Side-chain replacements in a minibinder directed at a HipA N-terminal subdomain 1 protein

A tryptophan on a target helix, lying against both helices of the binder, was the most distinctive residue of the site. The target was a HipA N-terminal subdomain 1 domain-containing protein, and the binder was a 67-residue minibinder. All structures and outcomes were computed, not measured in an assay.

Target sequence: MKNIFRTADVYVYNNFAGKLSETDEGYSFSYDKTYIKASNHPVSLTLPIREEPYKSKTLFSFFDGLIPEGWLLDIVSRNWKIDPKDRFALLLVACKDPIGNVSIREEKI

Starting binder sequence: QTQEELRKEFREFMREVDDYYEKEFKRLEENGDEEAAEMFIKMYMKMRRMAYQMLHEILMELAEASQ

Folding the sequences together gives this model.
Amino acid sequence: MKNIFRTADVYVYNNFAGKLSETDEGYSFSYDKTYIKASNHPVSLTLPIREEPYKSKTLFSFFDGLIPEGWLLDIVSRNWKIDPKDRFALLLVACKDPIGNVSIREEKI
Amino acid sequence: QTQEELRKEFREFMREVDDYYEKEFKRLEENGDEEAAEMFIKMYMKMRRMAYQMLHEILMELAEASQ
């Protein structure tokens, strides 16, 4: 049994695309069924649309690429008091605004 | 041009952009303008994200064109 620690909602142009979860074994990404049925573009070429969840020990490369690097990462981790190894938290801070084609928001309860 | 070459060129371009704007951030920090420095970081994070997402769109268009 796998524990889910945190979950985020992934949007493409304000269309809900799916959920990205941090688990005790890494990360999981699954497309929303409505998003699949609408024949939308995939979030990434490395994450083709399918019903079966994706699983990975490390953050999927598309999402990881959205996180700041270098001196910017250092500043962001200091100013927002985020562990620089906490890729999930860094992703949320970097991508929460609904600007651009992909945004990532904390899951609403 | 291949997707790998575009990603490599993008990383090199973004490295140059990062070096340029690091100087501006350090200038704001050294002047003690914490509010301006925080604003600068927030805006720069948005710019970097949008640039990466634009690369993603270009790569998807290239993949579709090669079908």

Binder helix 1 met this tryptophan, W71, while helix 2 ran from it past target residues 95–102 to the target's H41–L45 loop. Each variant was made from, and compared with, the best design so far, called the reference. Replacements always denote binder residues.

(1) Versus the starting reference, K46L/Q53D was predicted to bind about equally well. L46 still touched target D97 but could not form the lysine's salt bridge. D53 kept hydrogen bonding to the backbone of target N101 while losing V102. These losses appeared to be tolerated or offset, and the reference was unchanged.

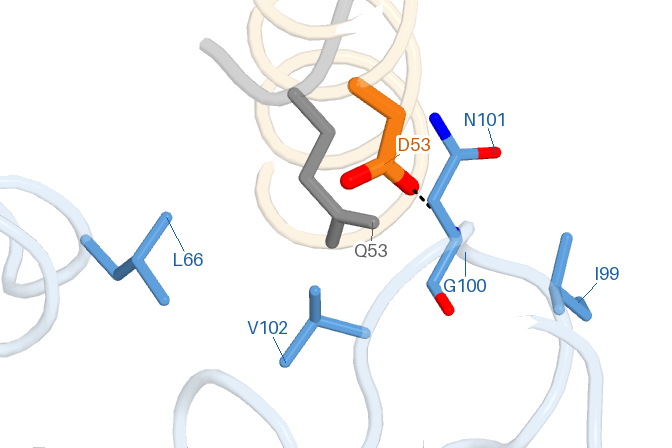
Q53D beside target L66 and I99–V102, with the old side chain gray, the new one orange and target residues blue. Dashes in these pictures mark polar contacts in a single prediction; the text follows the consensus of the predictions, so the two can differ.

(2) When it came to E22D/K42L, predicted binding got worse. Binder E22 had rested against target W71, and binder K42 against target W80. The variant could not be placed reliably. Shorter side chains may have reached these rings less well, but the two effects were not separated.

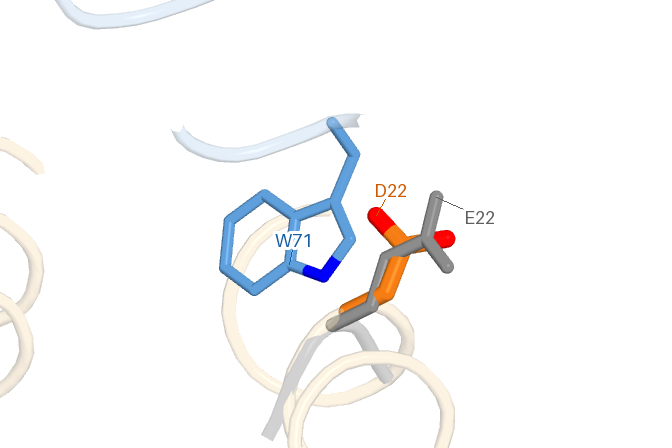
E22D shown with target W71.

(3) With M60F included, the binder was expected to outbind the reference. Like methionine, phenylalanine lay against target H41, P42 and L45, and its ring perhaps covered this loop better. Binder Y52 gained a hydrogen bond to the target F62 backbone, although binder H56 and E64 lost theirs to target V43 and H41. M60F was carried forward.

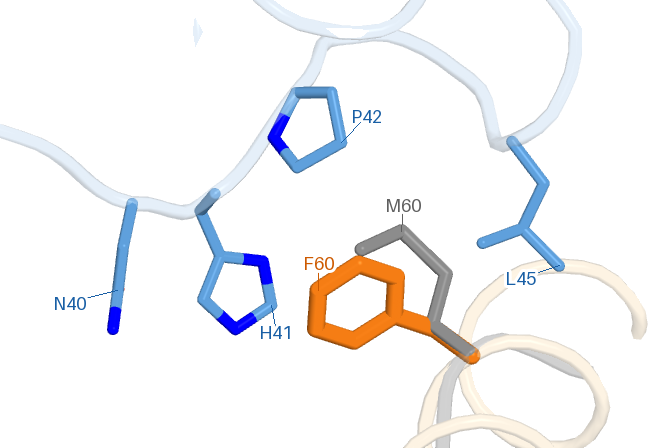
M60F shown with target N40, H41, P42 and L45.

(4) Versus the reference, M45F was predicted to bind far worse. The methionine had nestled among target P68, V76 and W80, and no dependable arrangement emerged for the variant. A rigid ring probably could not fit a space that suited a flexible chain.

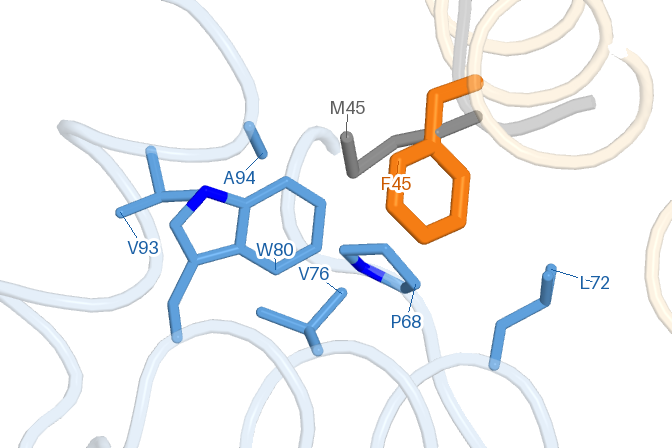
M45F amid target P68, L72, V76, W80, V93 and A94.

(5) For M45F/F60M, computed binding got far worse. Binder M45 had contacted target P68, V76 and W80, and binder F60 the target's H41–L45 loop, but the new contacts were uncertain. M45F had already done similar harm alone, and restoring methionine at position 60 did not rescue it.

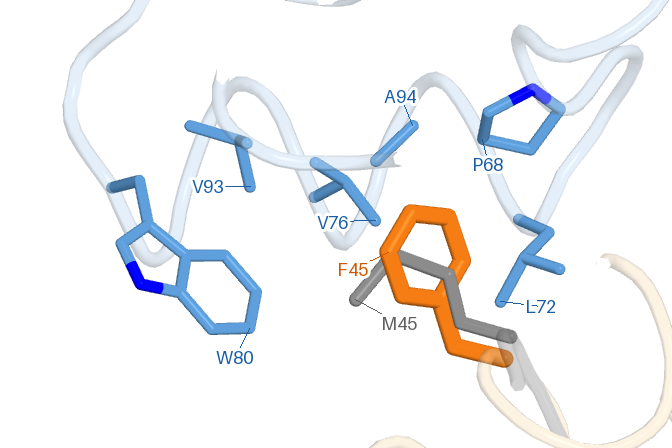
M45F, from the paired replacement, with target P68, L72, V76 and W80.

(6) With D18Y present, the binder was expected to underperform the reference. D18, on helix 1, had formed a backbone hydrogen bond with target W71. Tyrosine may have crowded the tryptophan, though the modelled complex was too uncertain to show this.

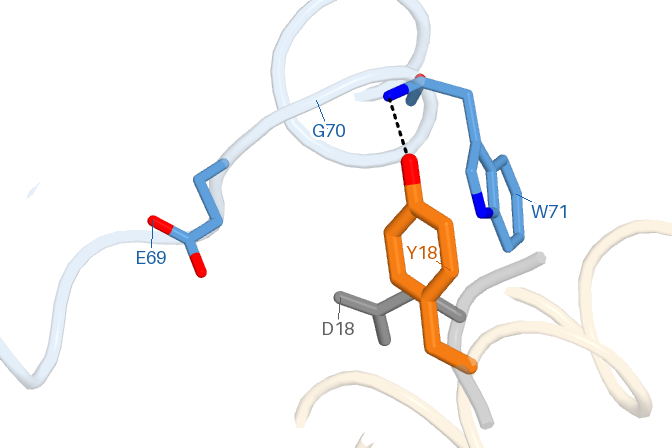
D18Y near target E69, G70 and W71.

(7) Compared with the reference, Y44Q/E57V was predicted to bind worse. Binder Y44 had leaned on target W71 and L72, and binder E57 had hydrogen bonded to target N101. The variant had no trustworthy placement, and losing either the aromatic surface or the polar group could have been responsible.

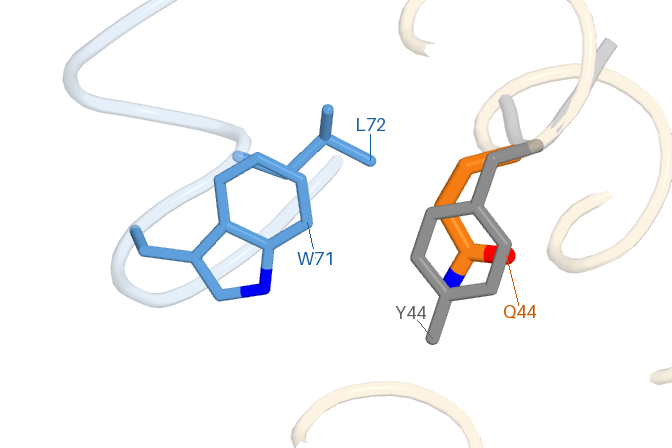
Y44Q shown with target W71 and L72.

(8) When it came to M50L/H56Q, predicted binding got better. Both helix 2 positions kept their target partners, I99 for position 50 and F62 for position 56, while binder M45 gained contact with target L72. These small differences did not reveal which replacement helped. Both entered the reference.

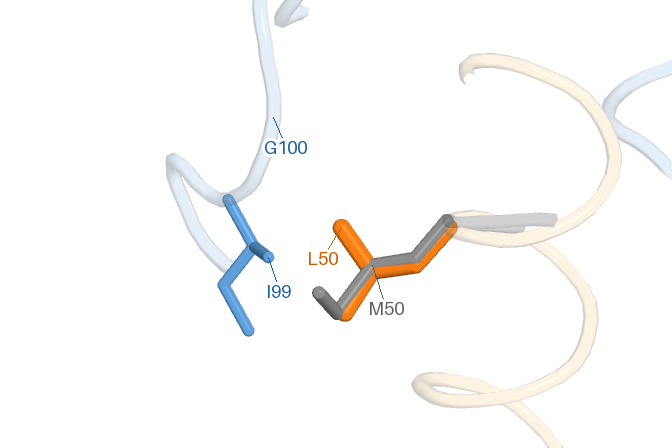
M50L beside target I99 and G100.

(9) With Y21M included, the binder was expected to outbind the reference. This helix 1 position only grazed target W71, before and after, so the benefit was probably indirect. Binder M45 exchanged target P68 for V93, binder Y52 gained a hydrogen bond to the target S61 backbone, and binder R48 lost its salt bridge to target E69. Y21M was retained.

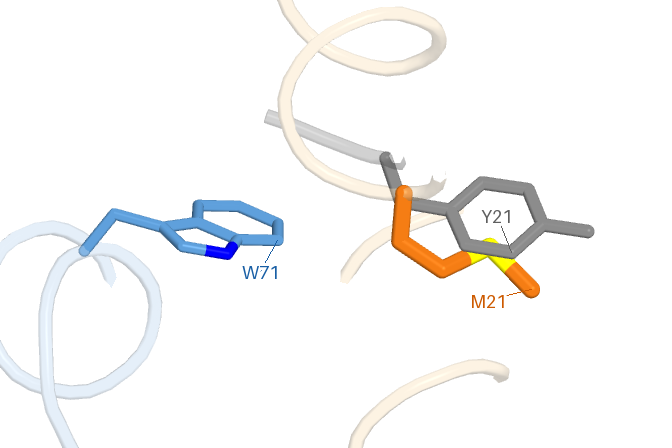
Y21M shown with target W71.

(10) Versus the reference, E22D/F60H was predicted to bind far worse. D22 still met target W71. H60 hydrogen bonded to target H41 but lost L45, and binder Y52 lost its bond to target S61. Reduced nonpolar coverage of the loop may have mattered, although E22D had also been part of the unfavorable variant 2.

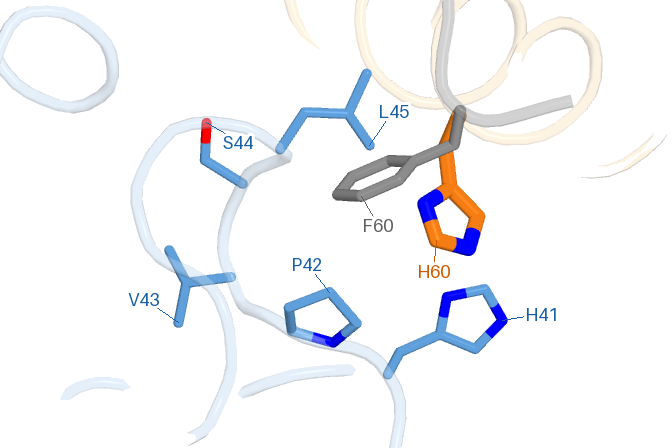
F60H alongside target H41–L45.

(11) For E22W/L50V, computed binding stayed about where it was. W22 maintained contact with target W71, as did V50 with target I99. Binder D18 added contacts with W71, and binder R48 regained its salt bridge to target E69, without net benefit. Both replacements may have been tolerated, or their effects may have cancelled. Neither was kept.

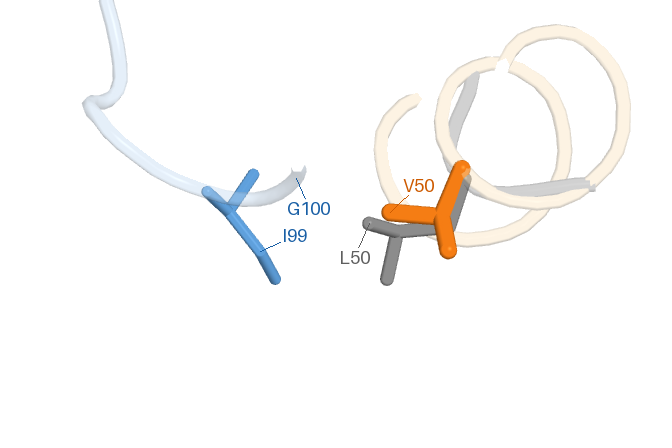
L50V beside target I99 and G100.

(12) With F25I present, the binder was expected to fall far short of the reference. Phenylalanine had spanned target W71 and I75 from helix 1, whereas isoleucine reached only W71. Binder I41 also lost target W71 and L72, and binder E29 lost its salt bridge to target R78. The ring seemed to help seat both binder helices.

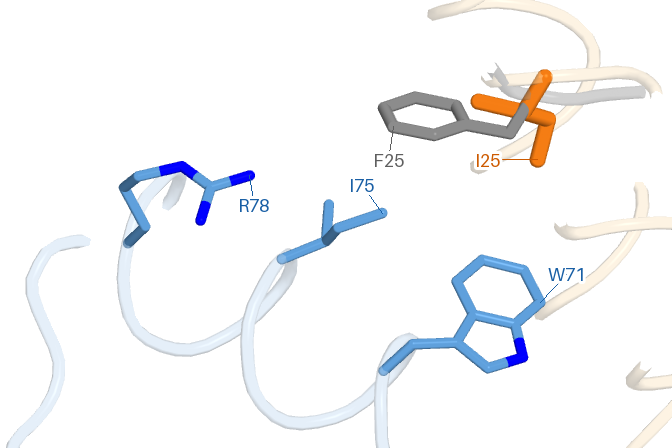
F25I shown with target W71, I75 and R78.

(13) Relative to the reference, F25W/Y52F was predicted to bind worse. W25 preserved contact with target W71 and I75, though binder E29 again parted from target R78. F52 lost the tyrosine's hydrogen bonds to the target S61 and F62 backbone and merely brushed G65 and L66. The hydroxyl plausibly held the ring in place, but its contribution was not isolated.

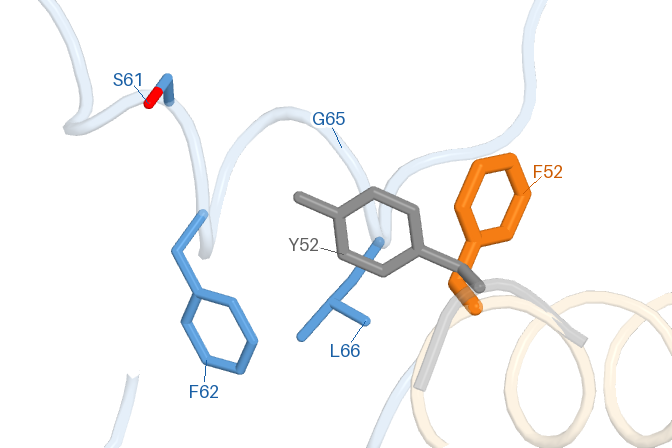
Y52F among target S61, F62, G65 and L66.

(14) When it came to E22V, predicted binding got far worse. Glutamate had lain against target W71, and the variant gave no credible bound geometry. Valine, short and branched near the backbone, may have lacked reach or suited helix 1 poorly.

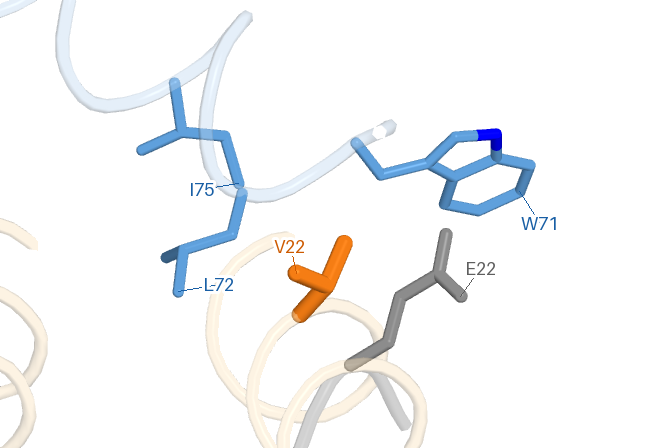
E22V near target W71, L72 and I75.

(15) With E22R/F60M included, the binder was expected to outbind the reference. R22 stayed against target W71, while M60 exchanged target H41 for S44 and kept P42 and L45. Binder D18 traded its backbone hydrogen bond with W71 for side-chain contacts, and binder R48 bonded to the target G65 backbone. Arginine suits aromatic faces and was the likelier contributor, since phenylalanine had outperformed methionine in variant 3, but it was not tested alone. Both replacements were carried forward.

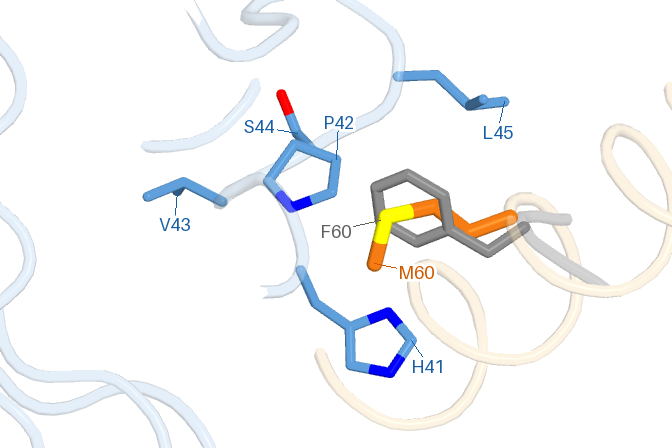
F60M alongside target H41–L45.

(16) Versus the reference, R49Y was predicted to bind worse. Arginine had hydrogen bonded from helix 2 to the backbone of target C95 and D97. Tyrosine bonded to the target V102 backbone instead and touched P98 in place of I99. Its hydroxyl was apparently a poor substitute for a guanidinium group in this loop.

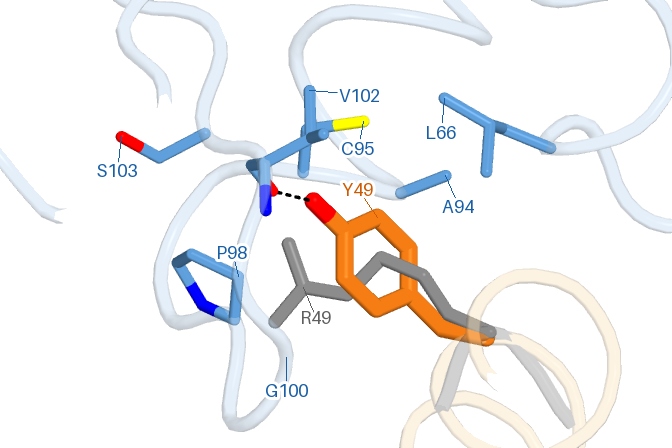
R49Y among target L66, C95, P98 and V102.

(17) For R49Y/L59Y, computed binding got far worse. Y49 again exchanged backbone bonds to target C95 and D97 for bonding to V102, while position 59 remained only marginally in touch with target L45. Binder R48 lost target G65 and P68, and binder Y52 lost target S61. Comparison with variant 16 suggested that L59Y added harm, which its own contacts did not explain.

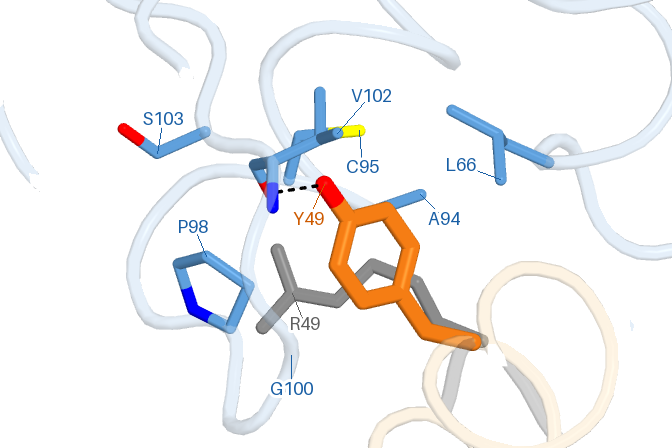
R49Y, from the paired replacement, with target L66, C95, P98 and V102.

Variant 15 was the best design overall, with a confidently modelled interface and far better predicted binding than the start. It carried Y21M/E22R/M50L/H56Q, position 60 having returned to methionine.

Final binder sequence: QTQEELRKEFREFMREVDDYMRKEFKRLEENGDEEAAEMFIKMYMKMRRLAYQMLQEILMELAEASQ

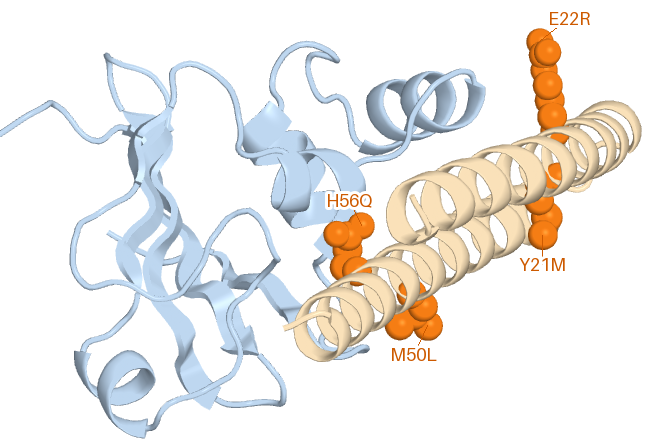
The final complex, with the target pale blue, the binder pale orange and side chains differing from the start as orange spheres.

Around target W71, L72 and I75, the predictions favored a binder surface built from F25, I41 and Y44, with aspartate at 18, methionine at 21 and a long side chain such as arginine at 22. Flexible binder M45 suited the space by target V76 and W80. Further along helix 2, they favored side chains able to hydrogen bond to the target backbone: R49 to C95 and D97, and Y52 to S61 and F62. Binder L50 and Q56, favored as a pair, met target I99 and F62, and nonpolar phenylalanine or methionine at 60 covered target P42 and L45. The predictions argued against D18Y, E22V, F25I, M45F and R49Y individually, and against L59Y on top of R49Y. E22D, F25W, K42L, Y44Q, Y52F, E57V and F60H warranted caution, though each was tested only in combination.